Client: The target is triosephosphate isomerase from candidate-phyla bacteria.

Target sequence: MNQRPLIIANWKMNPTTLKEAEHLFEVVNKGVKPIKNVEVVICPPFVFLSVFSLRSSVLKLGGQNCYWEQKGAYTGEVSPLMLKDLGCEYALVGHSERRQYFGETDEIVNKKIKSALKSRLKPILCIGEEIRDTFDSEGRPLNEMSFIVQTQLEKALNGVSAAKIRDVVIAYEPIWAISANDGLFCPPDEALKAKLFIKKILSKLYNRQTAEGVRILYGGSVNFKNAADYIKKAGMNGLLIGGASLNGSEFVKIAEKVANAGGSP

Starting minibinder: EERRLEEEERATEEQFEQQDEEYDRELEELEREIERAPPDSEEAKRLRRQIRIIIDLSIELQAEFERFRLERRARRR

Predicted complex (target, then binder):
């Protein structure tokens, strides 16, 4: 089963002015408009979402977070109903920066996933190990990917039915490779192994047919030269893009390369 | 010749499936054992290492099978 690739631009806390945000959005909108066979989602800071609502026939919107309650006395939070009202189709949940900087636990992530699904948003569940290896008392390495990813999946998806899991997108972020911005990245072969493991866990939690229907994205660093490899070689269903999404022409080139790769398995 | 190749491919696929099921059973048994072990004991540490070894083998088997499928498609061109 070959769905068109999904590409998500996580702008994070950027740009810092409305003029810059409108410019970036317009560059991407114009550049993506002629590209077929790709789904493109922009996740800007919350303060810019309303400006982009109804601005594009081709770009979709997502929230960078959402709260787990639908409404109420939660000063400063943004509910999934607010995101849905503004035309968002997706919401990022459990991004590594929220886990690392703001203490989001798998229990919190589970609540956010359920709340997003209840509001008919498609949560993008971010998972991935921060450290490649830990060490036992004798100094021997213990690989962390499978243990961490399995735990995150099991806890985050607790109580999410087979009917609902199809609306959850999974983004694999190998944080140990991304944190090495100074020279290291996750090779496509390692991303393939992680994807296969994620599929195995989903098959255990649900069944093989259901697991095959879940989109799995690569959330590490990419550029227009290597992005297609994560589709062709690693078999990813798309990308969650951070830094490169802030350069409009780079992001458009990535979308074009990925769209072409999706028709060549 | 062609019939013999098809039988070899089918046998190879069955071998991968059988080994995958064996790893799954082994992991299920080890996961039950580690739940019963004291959390910071030497027994728990030994079981955790065994689990990670079997997971790594299972992942490598799946990658190997994926490469086999790709090679099989290339031969049919």
């Amino acid at each position: 089963m070959n769905q068109r690739p999904l590409i998500i631009a996580n702008w994070k806390m950027n740009p810092t002015t409305l003029k810059e945000a409108e410019h970036l959005f317009e560059v991407v909108n114009k550049g993506v408009k002629p590209i077929k066979n790709v789904e493109v989602v922009i996740c800007p800071p919350f303060v810019f979402l309303s400006v982009f609502s109804l601005r594009s026939s081709v770009l979709k919107l997502g929230g960078q977070n959402c709260y787990w309650e639908q409404k109420g006395a939660y000063t400063g939070e943004v509910s999934p109903l607010m995101l849905k009202d503004l035309g968002c189709e997706y919401a990022l949940v459990g991004h590594s920066e929220r886990r690392q900087y703001f203490g989001e636990t798998d229990e919190i992530v589970n609540k956010k996933i359920k709340s997003a699904l209840k509001s008919r948003l498609k949560p993008i569940l971010c998972i991935g190990e921060e450290i490649r290896d830990t060490f036992d008392s004798e100094g021997r390495p213990l690989n962390e990917m499978s243990f961490i990813v399995q735990t995150q999946l099991e806890k985050a998806l607790n109580g999410v039915s087979a009917a609902k899991i199809r609306d959850v997108v999974i983004a694999y972020e190998p944080i140990w490779a991304i944190s090495a911005n100074d020279g290291l990245f996750c090779p496509p072969d390692e991303a393939l192994k992680a994807k296969l493991f994620i599929k195995k866990i989903l098959s255990k939690l649900y069944n093989r047919q259901t697991a095959e229907g879940v989109r799995i994205l690569y959330g590490g660093s990419v550029n227009f030269k290597n992005a297609a490899d994560y589709i062709k070689k690693a078999g990813m269903n798309g990308l969650l893009i951070g830094g490169a999404s802030l350069n409009g022409s780079e992001f458009v080139k990535i979308a074009e390369k990925v769209a072409n790769a999706g028709g060549s398995p | 010749e062609e019939r013999r190749l098809e039988e070899e491919e089918r046998a190879t696929e069955e071998q991968f499936e059988q080994q995958d099921e064996e790893y799954d059973r082994e992991l299920e048994e080890l996961e039950r054992e580690i739940e019963r072990a004291p959390p910071d004991s030497e027994e728990a540490k030994r079981l955790r290492r065994q689990i990670r070894i079997i997971i790594d083998l299972s992942i490598e088997l799946q990658a190997e099978f994926e490469r086999f499928r790709l090679e099989r498609r290339a031969r049919r061109r």

Consultant: Every structure and every gain, loss or tie here is computed rather than measured.

Client: Binder D24, on helix 1, forms a salt bridge with target K200, and I55, on helix 2, rests against target F197. Would D24R with I55F be preferred over the starting design?

Consultant: No, the start is predicted to bind better. The variant has no reliable pose. Arginine may repel target K200, though the two mutations' effects can't be separated.

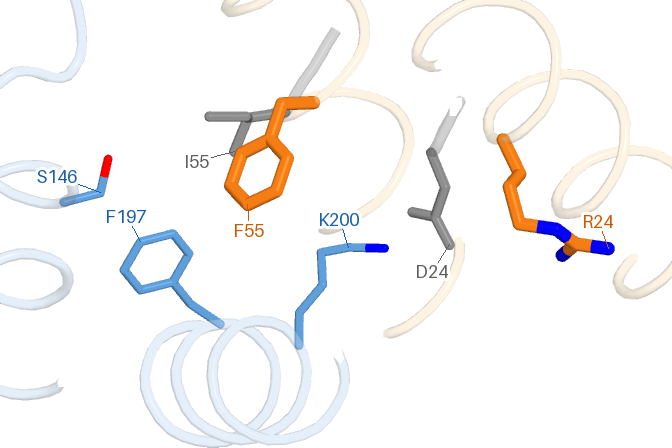
I55F and D24R near target S146, F197 and K200, with old side chains gray, new ones orange and target residues blue. In every panel, a dashed line is a polar contact in that particular model; some don't hold up in repeat predictions, and the text doesn't count them.

Client: On helix 2, R52 touches target L142 and pairs with target E144. Is binding enhanced by R52K with I55Y?

Consultant: No, predicted binding is essentially unaltered, so the start stays. K52 touches target N143, and Y55 spreads across target F197, K200 and I201. Those gains may offset the salt bridges lost at binder positions 49 and 52.

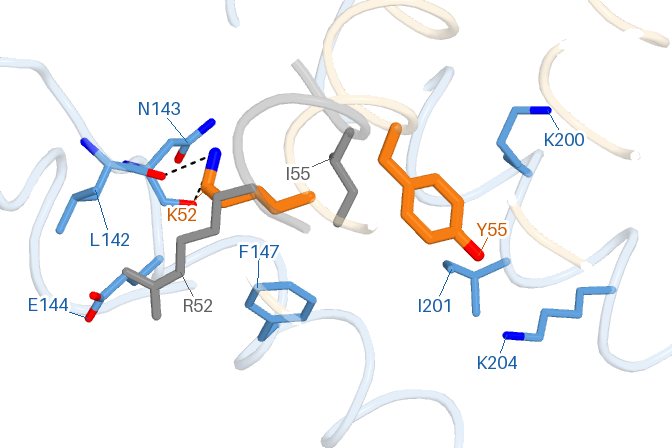
R52K and I55Y near target L142, N143, E144, K200 and I201.

Client: Further along helix 2, I59 lies against target K193 and F197, while A63 grazes target L196. Are I59E and A63I likely to hurt?

Consultant: Yes, they are predicted to hurt badly, leaving no dependable pose. Burying a charge against target F197 is a plausible cause.

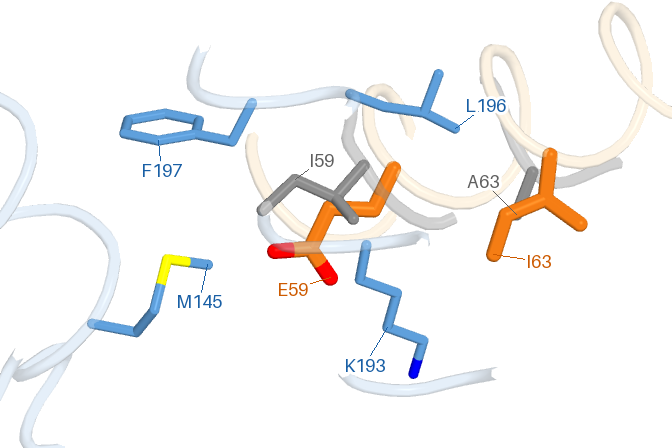
I59E and A63I near target M145, K193, L196 and F197.

Client: On helix 1, D20 and E31 pair with target K200 and K204, respectively. Is the D20F, E31R variant stronger or weaker than the start?

Consultant: Weaker, by prediction, and its placement is uncertain. Removing acidic partners from both lysines probably explains it.

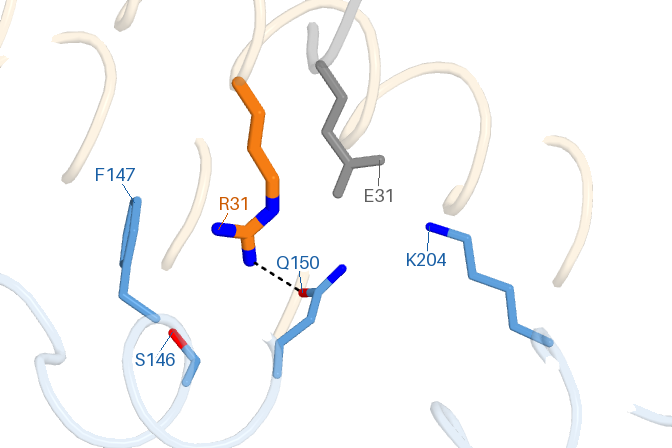
E31R near target S146, F147, Q150 and K204.

Client: Binder D20 pairs with target K200, which S58 brushes, and I55 and I59 share target F197. Do D20E, I55R, S58Y and I59T cost us anything?

Consultant: Yes, much of the predicted binding is lost, and no convincing pose emerges. Making both isoleucines polar may spoil the hydrophobic contact.

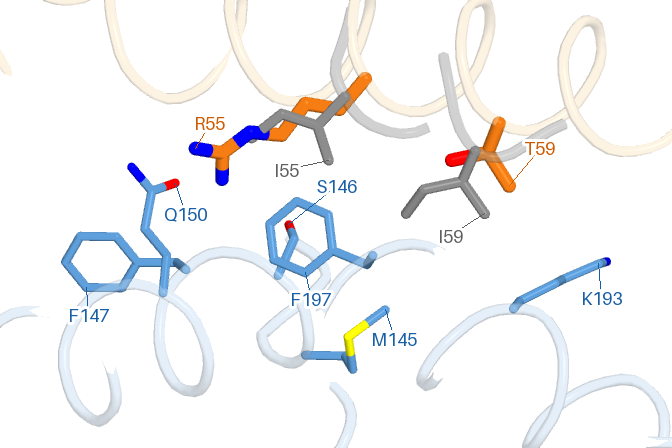
I59T and I55R, laid onto the earlier design's pose, near target S146, F147, K193 and F197.

Client: Would D20E, at that same salt bridge, be preferred with K45Y, at a helix 2 position lacking steady contact?

Consultant: No, neither design is expected to bind better, so we keep the start. E20 still pairs with target K200, while Y45 only skims target D136 and S137, apparently adding little.

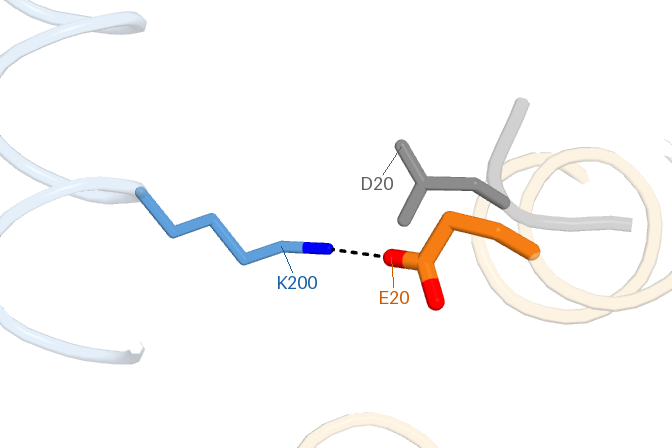
D20E beside target K200.

Client: I53 and D56, midway along helix 2, have no lasting target contacts. Is binding enhanced by I53Y with D56H?

Consultant: Yes, predicted binding is enhanced, making this the best design so far. Y53 settles against target R140 and P141, and H56 against target P141 and N143. The rings seem to cover enough of this strand and loop to outweigh binder R49 losing its bridge to target D136.

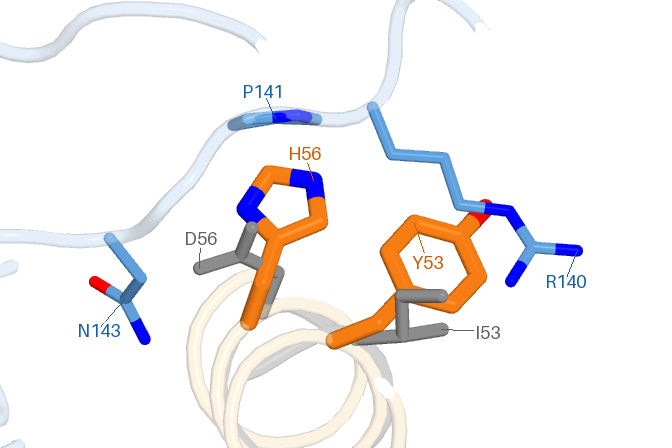
D56H and I53Y near target R140, P141 and N143.

Client: In that design, R48 and Q50 lack steady contacts, R52 meets target N143, E144 and F147, and Q62 touches target L196. Are R48F, Q50E, R52K and Q62L likely to hurt?

Consultant: No, they are predicted to help, and all are carried forward. F48 meets target F147, E50 pairs with target R140, and L62 lies against target L196 and K200. K52 keeps the bridge to target E144 and makes a backbone-to-backbone hydrogen bond with target N143. Nonpolar contact and charge pairing may both contribute, but this step isolates neither.

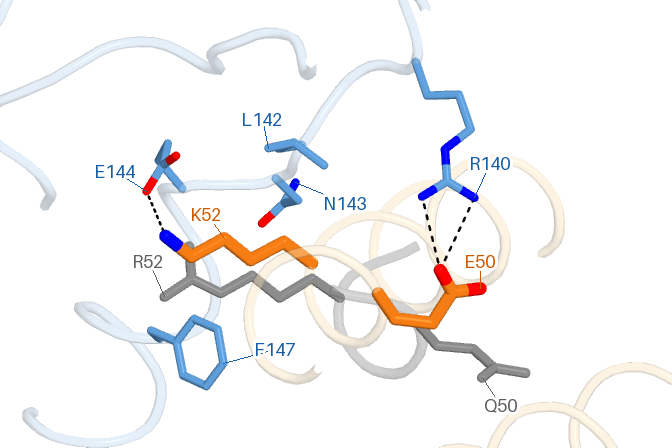
R52K and Q50E near target R140, L142, N143, E144 and F147.

Client: Binder R49 now touches target L142, I51 touches target F147, E60 pairs with target K193, and L70 has no steady partner. Is the R49W, I51D, E60D, L70A variant stronger or weaker?

Consultant: Far weaker, as modelled. W49 and D60 keep their partners, but D51 leaves target F147, and K52 loses its backbone bond. Aspartate probably suits that aromatic surface poorly.

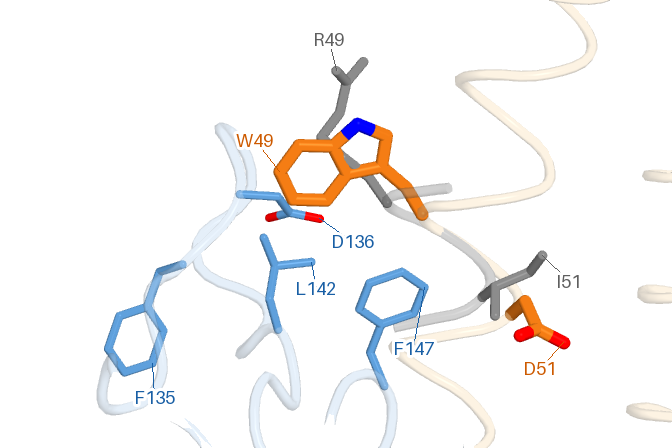
R49W and I51D near target F135, D136, L142 and F147.

Client: Binder D24 bridges target K200 and K204, and S58 hydrogen-bonds to target K200. Do D24E and S58A cost us anything?

Consultant: Yes, predicted binding drops. E24 keeps both bridges, while A58 has no hydroxyl, so the missing hydrogen bond is the likelier cause.

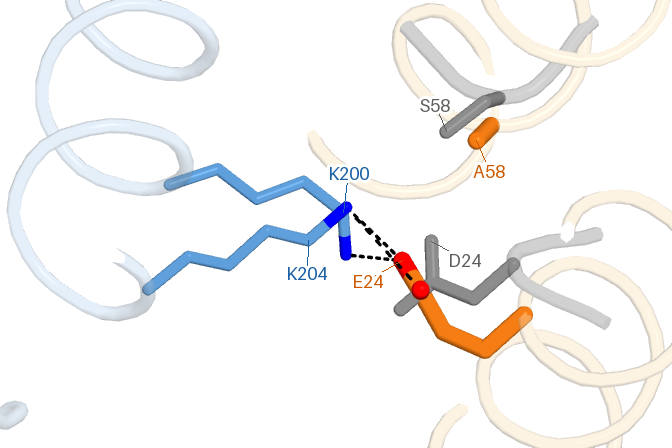
D24E and S58A near target K200 and K204.

Client: Binder D20 still pairs with target K200, and I59 sits against target K193 and F197. Would D20E with I59L be preferred over the best design so far?

Consultant: No, they are predicted to tie, so neither mutation is kept. Both conservative replacements retain their partners. Nearby contacts lapse, including binder S58's hydrogen bond, which casts doubt on my reading of the previous step.

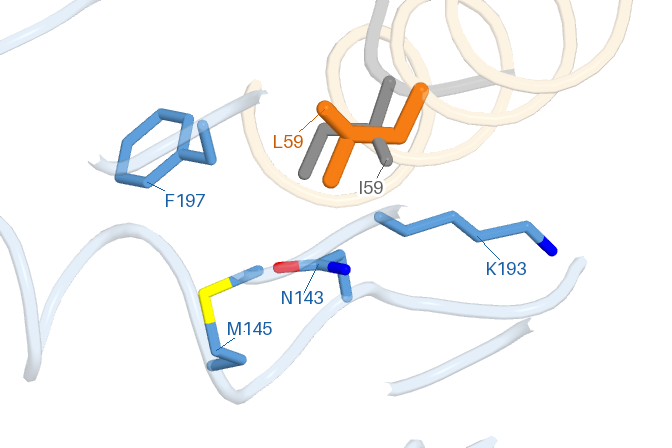
I59L near target N143, M145, K193 and F197.

Client: Late in helix 2, A63 touches target K193 and R67 pairs with target D189. Is binding enhanced by A63I with R67V?

Consultant: No, computed binding is diminished. I63 adds contact with target L196, but V67 gives up the salt bridge, which may matter more.

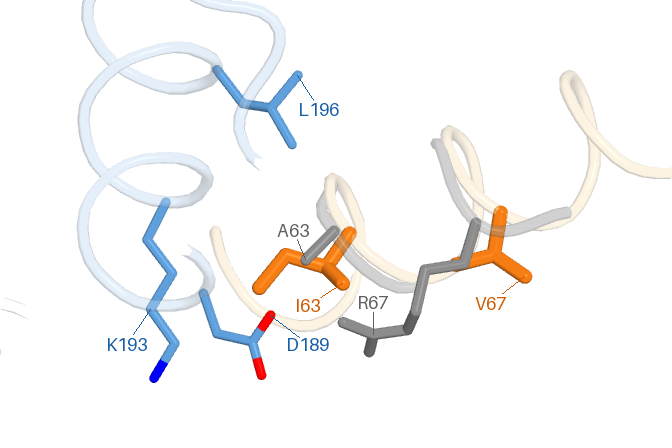
A63I and R67V near target D189, K193 and L196.

Client: Binder E50, K52 and E60 pair with target R140, E144 and K193, respectively, and I51 touches target F147. Are E50L, I51L, K52E and E60K likely to hurt?

Consultant: Yes, the predicted damage is large. Those salt bridges vanish, and L51 scarcely reaches target F147. The charge reversals probably turn attraction into repulsion.

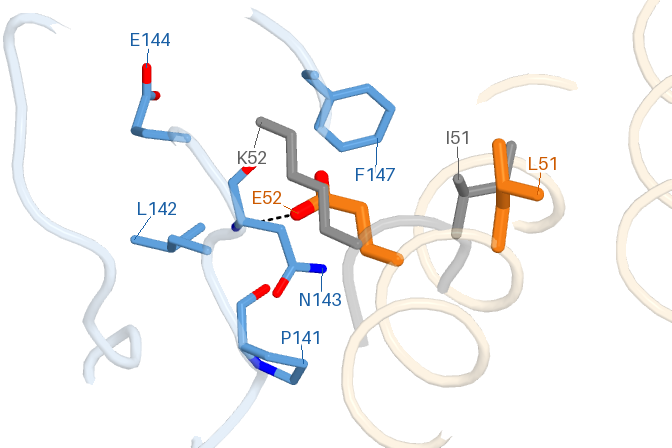
K52E and I51L near target L142, N143, E144 and F147.

Client: Binder E50 pairs with target R140, and E66 leans on target L196. Is the E50D, E66D variant stronger or weaker?

Consultant: Weaker, in the prediction. D66 keeps its contact, but D50 hardly meets target R140, and K52 loses its backbone bond. Aspartate seems too short for the bridge.

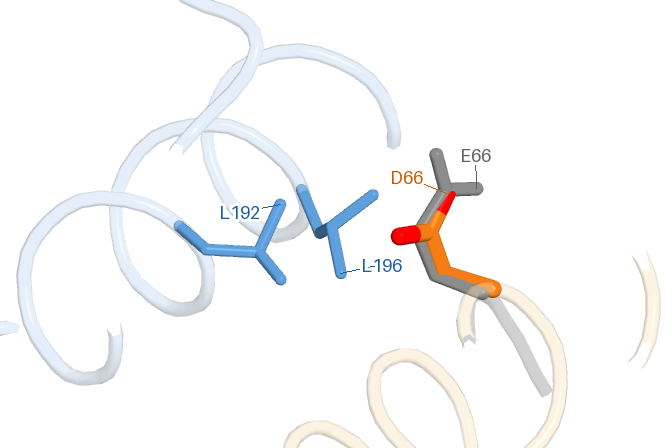
E66D near target L192 and L196.

Client: E7, early in helix 1, has no steady contact, and I55 now rests against target N143 and S146. Do E7R and I55A cost us anything?

Consultant: No, predicted binding improves, and both are kept. R7 makes no steady contact, and A55 only grazes target N143 and S146. K52 gains contact with target N143, though it and I51 leave target F147. Alanine might let the helix settle against the loop, but the contacts don't clearly explain the gain.

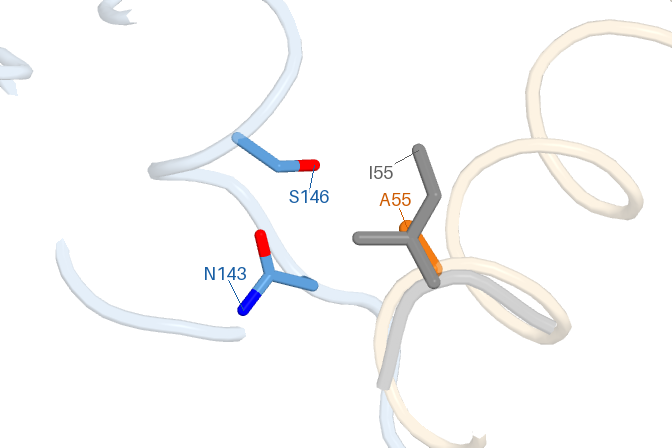
I55A near target N143 and S146.

Client: Which design is best overall?

Consultant: The one carrying E7R, R48F, Q50E, R52K, I53Y, I55A, D56H and Q62L, which is predicted to bind far better than the start, with a confident pose.

Its sequence: EERRLEREERATEEQFEQQDEEYDRELEELEREIERAPPDSEEAKRLFREIKYIAHLSIELLAEFERFRLERRARRR

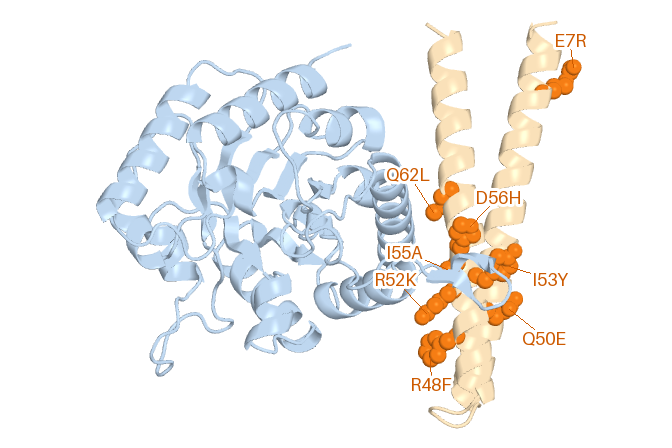
The final complex, with the target pale blue, the binder pale orange and side chains changed from the start as orange spheres.

Client: What does this target want from a binder?

Consultant: The predictions favor acids facing its basic residues: binder 20 and 24 at target K200 and K204, 60 at target K193, and glutamate's reach at 50 for target R140. Binder 52 suits a positive side chain facing target E144, with its backbone bonded to target N143.

They also favor rings at binder 53 and 56 over target P141, and aliphatic side chains at 59 and 62 against the target helix bearing L196 and F197. Binder 55 can be small.

Because the mutations come in groups, these preferences are inferences. The predictions argue against reversing paired charges, shortening binder E50, putting acids at 51 or 59 beside the target's phenylalanines and, less surely, removing the polar side chains of binder S58 and R67.